Mutations in a minibinder against the acid stress chaperone HdeA

The binder covered a largely helical surface of HdeA from Halieaceae, where nonpolar side chains lie among lysines and an aspartate, next to a glycine-containing loop. The target sequence, which may be one domain of the protein, was: MNKFNLVLSAVVVGTMSVSSWASADTGAADELMAALKECKADSAATKSAQSMIKKHGGKPTDDQVDDWVDEQDDKLFKCLDKKL

The starting binder, a helical protein of 94 residues, was: SPDEQAMERFLGGLSRQDLENVLVAARESVKMLEQGEDDEDVMLPFILFLIRMHPKDDDLDPVLDSMMEQKTAEALKSFLELMIRVTEEQIARQ

Co-folded model of the target and the binder:
Amino acid sequence: MNKFNLVLSAVVVGTMSVSSWASADTGAADELMAALKECKADSAATKSAQSMIKKHGGKPTDDQVDDWVDEQDDKLFKCLDKKL
Amino acid sequence: SPDEQAMERFLGGLSRQDLENVLVAARESVKMLEQGEDDEDVMLPFILFLIRMHPKDDDLDPVLDSMMEQKTAEALKSFLELMIRVTEEQIARQ
């Protein structure tokens, strides 16, 4: 099982174990990036998401992510809505 | 190379502590790729790590663009190894 938070926790601190990341909640940005991968979002949509994440200091709220998702084309929106 | 120049612009603006954090994160990411982790499962958290470190830094955008162009684990590993080398060089200048 390959969880986005496992890799992120290891990268951020470089020493954290799998169990350490499991005690921290996944952020809305982390979930969005994983969903974009699963939905095979094109480069333009992925860059738009990165820009939105940067605009919110790397830590957008669930509502800010949902607002961004609502702005995407129907195909991407439907896939993201299913995964989030 | 254009990748190295973009890295130098971004990394050259980081504090010593931020450079050391990049070094740790990049080395761990390379280790995960060597262990067979999927490239996107390593790349995406590393991208978020860089964004969260300096969300308003315009010099970050070309680095992220170049990283996203790395389509295999081997290409991503080589990209991260270059970043490690440039980071080590920036630390040595301080």

All structures and effects described here were predicted by a model, and none was tested experimentally. Each design added one mutation to the best design so far and was compared with it. Mutations always refer to the binder.

With F49V, binding was predicted to be poorer. In the binder's third helix, F49 had rested against target V11. The valine design could not be placed on the target with confidence, so its contacts were unknown, but the smaller side chain may have fallen short of this nonpolar partner.

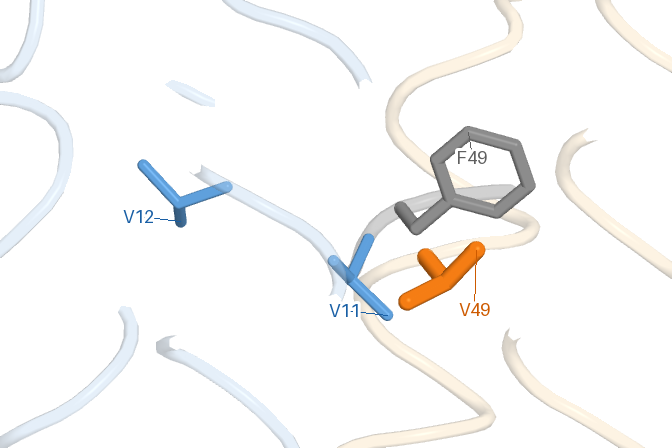
F49V near target V11 and V12, with the old side chain in gray, the new one in orange and target residues in blue. Dashes in these pictures mark polar contacts in a single prediction; the text goes by what most predictions agree on, which may be fewer bonds.

For I51Q, predicted binding suffered greatly. I51, also in the third helix, had lain against target Q50 and K54, and its replacement left no reliable binding pose. Both target residues have hydrocarbon stems beneath their polar tips, which probably suited isoleucine better than glutamine.

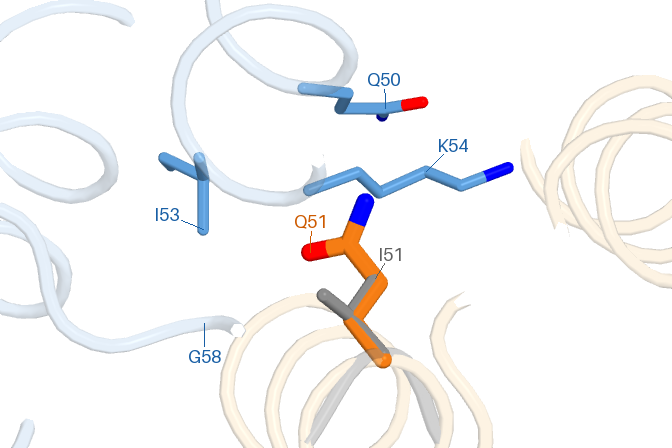
I51Q laid onto the earlier design's pose, with target Q50, I53, K54 and G58.

The modelled interface of A25Y was about as good as that of the best design so far. A25, in the second helix, had only grazed target V11, and the tyrosine found no steady partner. The pose shifted and binder P55 left target K54, at no apparent cost.

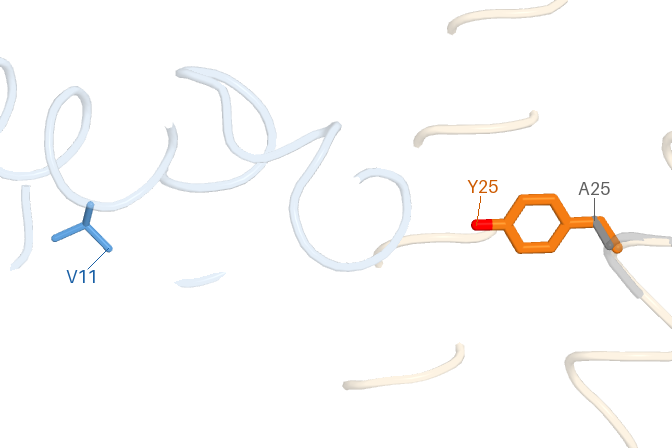
A25Y beside target V11.

The E89R variant was expected to be about as able to bind the target. Neither side chain at this fifth-helix position made steady contact, which probably explains why reversing the charge mattered little. Binder P55 again lost touch with target K54.

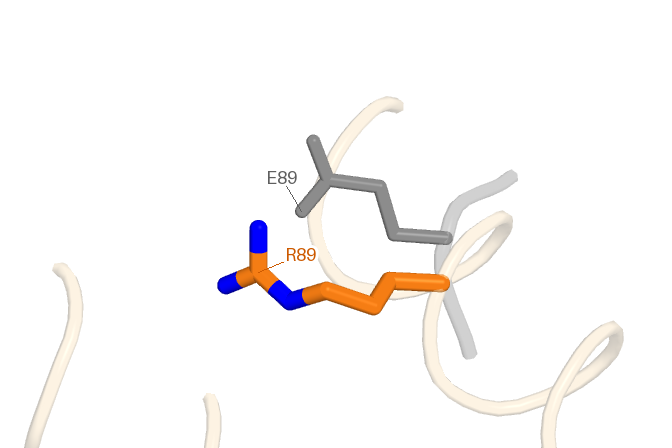
E89R, with no target residue close enough to be drawn.

With L44N, binding was predicted to be much better, and this became the best design so far. In the third helix, L44 had touched target F4, M33 and K37, whereas asparagine touched only M33. The pose shifted, binder D65 packed against target K47, and binder P55 left target K54. These contacts did not readily explain so large a gain, although a shorter, polar side chain may have let the helix settle more favorably.

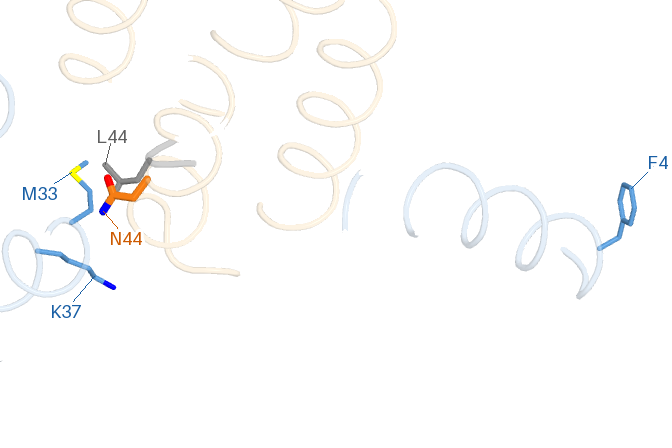
L44N with target F4, M33 and K37.

For V24E, predicted binding was essentially unaffected. Neither valine nor glutamate engaged the target steadily from this site in the second helix, so the new charge apparently had little to act on.

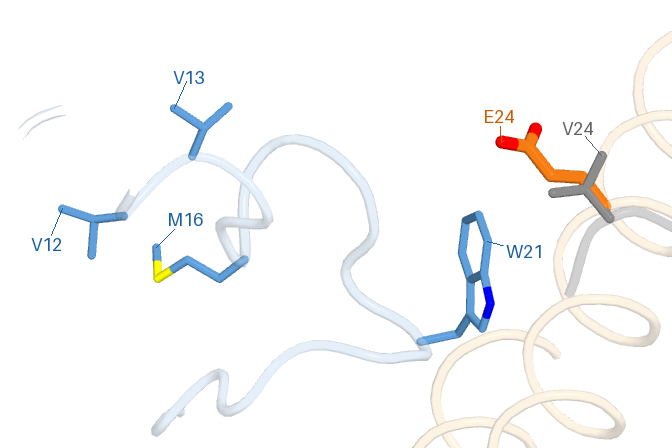
V24E with target V12, V13, M16 and W21.

The modelled interface of E40I was better than that of the best design so far, and the mutation was carried forward with L44N. E40, early in the third helix, had packed against target K37 without forming a salt bridge. Isoleucine kept that contact as the pose shifted. It may have been a better match for the lysine's hydrocarbon stem, while binder D38 and D41 were available for the charged tip.

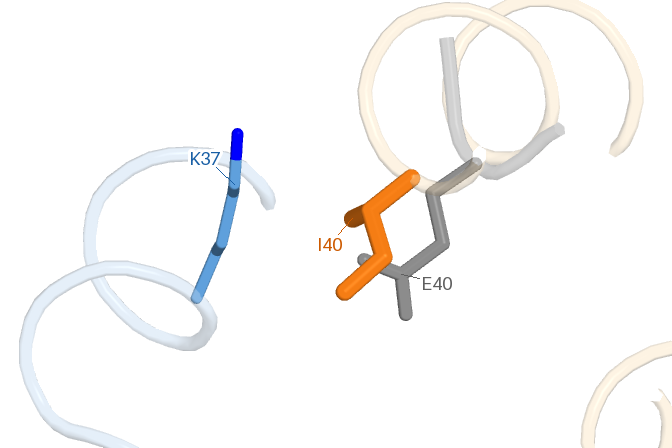
E40I beside target K37.

The L48M variant was expected to be less able to bind the target. From the middle of the third helix, L48 had contacted target A29, D30, M33 and I53. Methionine retained only M33 and I53, in a shifted pose. The branched leucine seemed to fill this mostly nonpolar patch better than a flexible, unbranched chain did.

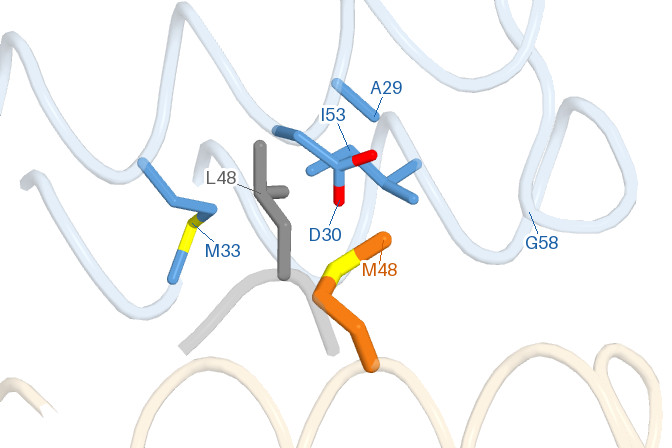
L48M with target A29, D30, M33, I53 and G58.

With P45K, binding was predicted to be better, and the mutation was kept alongside L44N and E40I. Binder P45, originally against target F4 and V7, had by now come to rest on target W21. Lysine preserved this contact, and binder D41 gained packing against target K37. A long lysine can lie along a tryptophan ring, and removing a proline may have steadied the third helix, but the two explanations could not be separated.

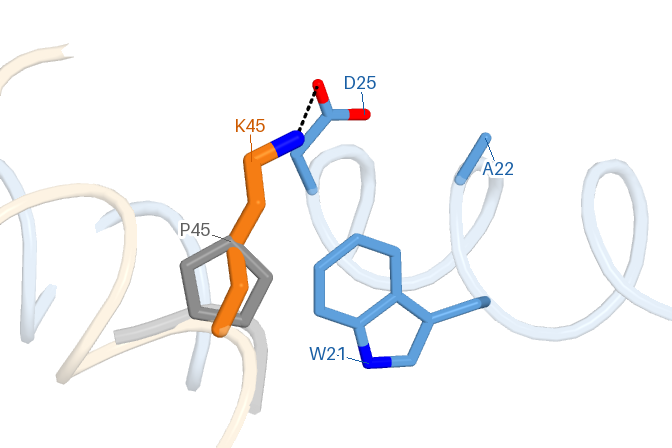
P45K with target W21, A22 and D25.

For R52W, predicted binding suffered severely. R52, in the third helix, had formed a salt bridge with target D30, hydrogen-bonded to the backbone of target G58 and packed against that glycine. Tryptophan kept only the packing. The pose shifted, and binder D57 lost its backbone hydrogen bond to target K54. Binder K45 formed its own salt bridge with target D30, but this evidently did not make up for the arginine's polar contacts.

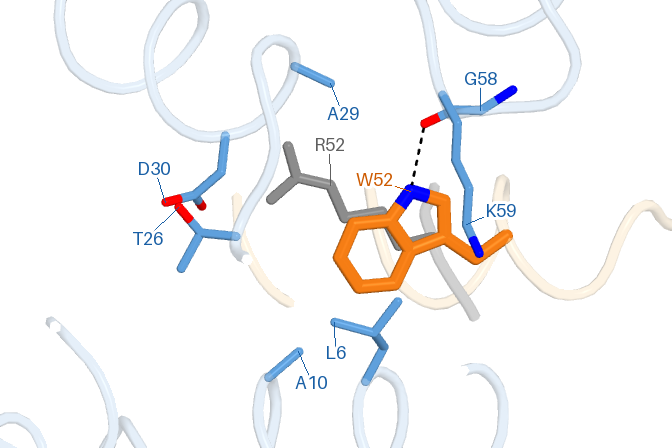
R52W with nearby target residues, including A29, D30, G58 and K59.

The modelled interface of D57N was comparable to that of the best design so far. This loop residue kept its backbone hydrogen bond to target K54, which apparently did not require a negative charge. Binder P55 and D65 gained packing against target K54 and K47, respectively, while binder D41 lost its packing against target K37.

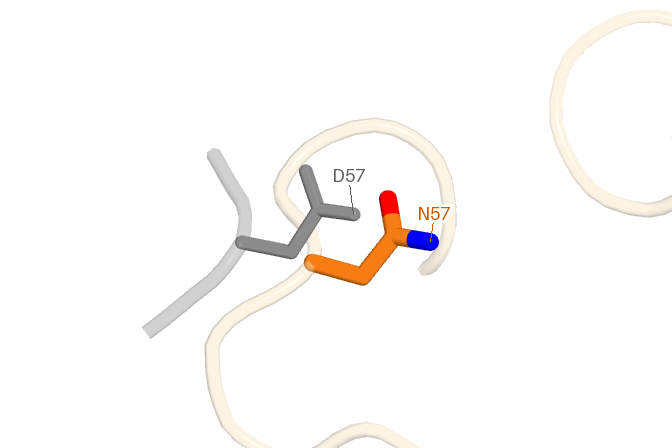
D57N, with no target residue close enough to be drawn.

The S78E variant was expected to bind about equally well. Neither serine nor glutamate made steady target contact from the fifth helix. The backbone hydrogen bond between binder D57 and target K54 disappeared without an evident penalty.

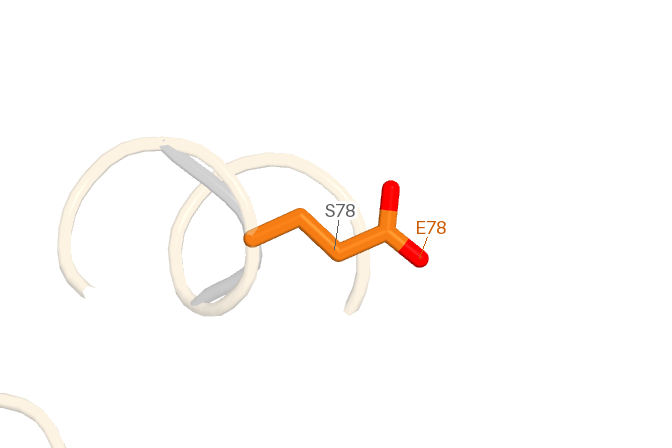
S78E with the old binder laid onto the new pose and no target residue close enough to be drawn.

With L48S, binding was predicted to be much poorer. Serine merely brushed target D30, giving up the leucine's hold on A29, M33 and I53. Binder I47 left target Q50, and binder R52 lost both its salt bridge and its hydrogen bond. New contacts from binder P55 and L60 to target K54, and from binder E69 to target K47, did not compensate. Together with L48M, this suggested that leucine's bulk and shape both mattered, and that it helped hold the neighboring arginine in place.

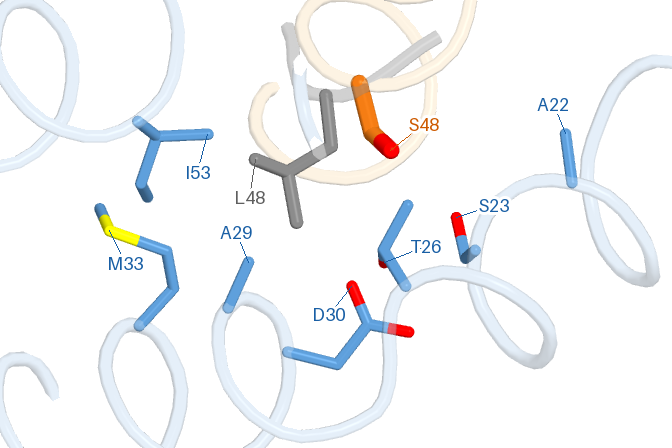
L48S with nearby target residues, including A29, D30, M33 and I53.

For S29N, predicted binding hardly changed. S29, in the second helix, had been in slight contact with target W21, and asparagine had no steady partner. Binder K45 left target W21 and binder D57 lost its hydrogen bond to target K54, while binder P55 regained contact with that lysine. These exchanges seemed to matter little overall.

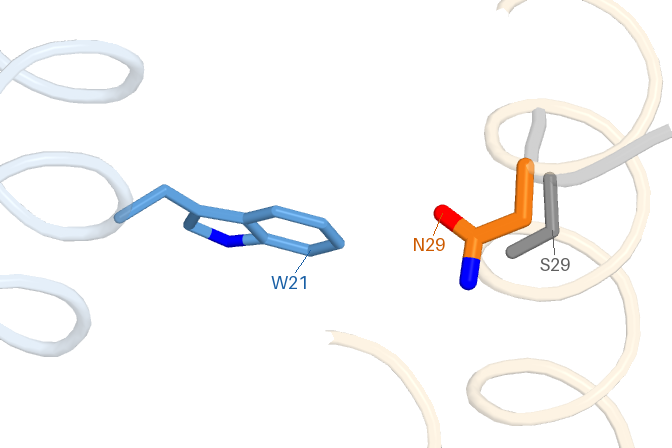
S29N beside target W21.

The modelled interface of I47Q was roughly equal to that of the best design so far. In the third helix, I47 had packed against target Q50, and glutamine hydrogen-bonded to it instead. Binder I51 also packed against Q50, binder N44 hydrogen-bonded to the backbone of target M33, and binder D65 packed against target K47. The target glutamine thus appeared to accept either a nonpolar or a polar partner here.

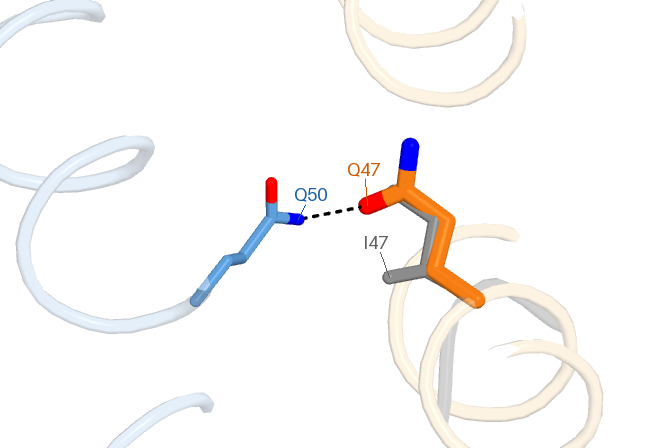
I47Q beside target Q50.

The R52N variant was expected to be less able to bind the target. Asparagine stayed against target G58 and hydrogen-bonded to target K59, but lost the arginine's salt bridge to D30 and hydrogen bond to the G58 backbone. Binder D57 also lost its bond to target K54. The loss was smaller than with tryptophan, perhaps because asparagine was easier to accommodate, yet both results pointed to a need for arginine's reach and charge.

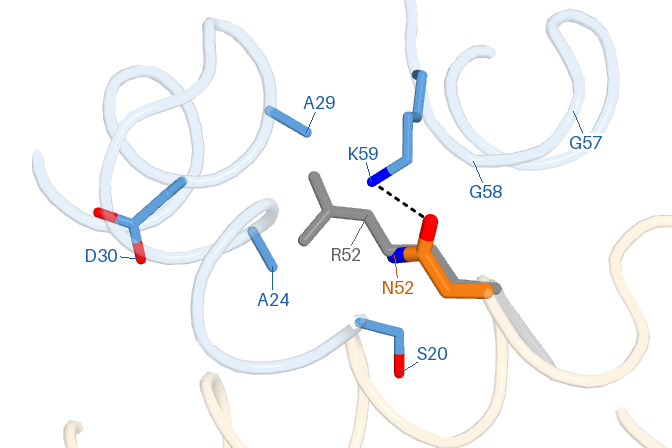
R52N with nearby target residues, including D30, G57, G58 and K59.

With M68L, binding was predicted to be comparable. From the fourth helix, both side chains lay against target T46 and K47, suggesting that either nonpolar shape sufficed. Binder N44 gained a hydrogen bond to the backbone of target M33, and binder D65 packed against target K47, with no clear benefit.

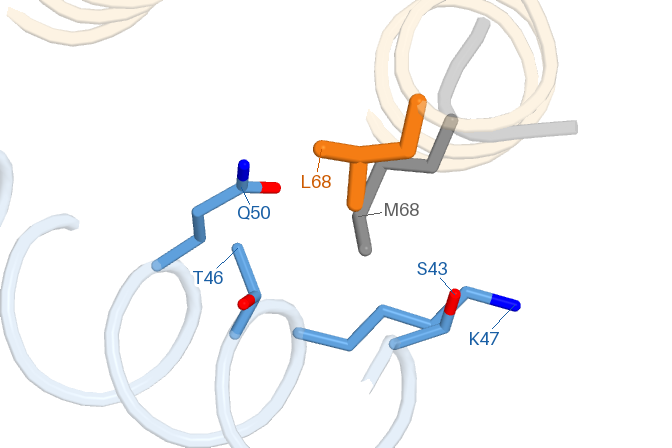
M68L with target S43, T46, K47 and Q50.

The best design overall was E40I+L44N+P45K. It had a confidently modelled interface and was predicted to bind much better than the starting binder. Its sequence was: SPDEQAMERFLGGLSRQDLENVLVAARESVKMLEQGEDDIDVMNKFILFLIRMHPKDDDLDPVLDSMMEQKTAEALKSFLELMIRVTEEQIARQ

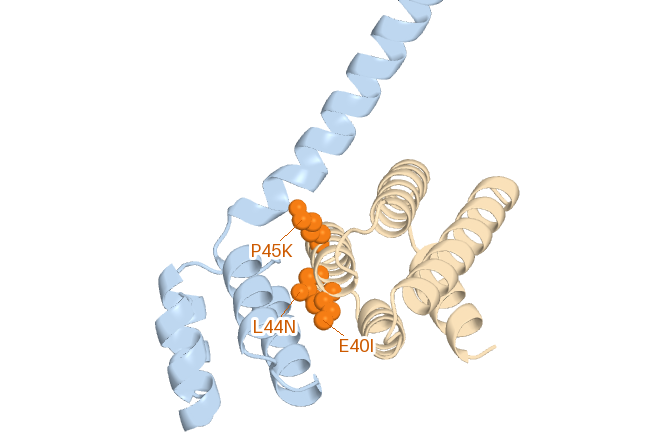
The whole final complex, with the target in pale blue, the binder in pale orange and the side chains that differ from the start as orange spheres.

Taken together, the predictions favored an interface carried by the binder's third helix. At its center they favored leucine at 48 against target A29, D30, M33 and I53, and arginine at 52 to reach target D30 and the G58 backbone. They also favored an aromatic at 49 and a nonpolar side chain at 51, which ended up against target W21 and K54, respectively, although both were varied only in the starting design. Earlier in the helix, the preferred residues were isoleucine at 40 against target K37, a short, polar asparagine at 44 against target M33, and lysine at 45 against target W21.

Binder aspartates 38 and 41 paired with target K37, 61 with K54 and 65 with K47, but their contributions were not tested by mutation. The substitutions tried at binder positions 24, 25, 29, 47, 57, 68, 78 and 89 made little predicted difference. The changes to avoid, according to the model, were shrinking F49, making I51 polar, replacing L48 with a smaller or unbranched side chain, and exchanging R52 for an uncharged residue.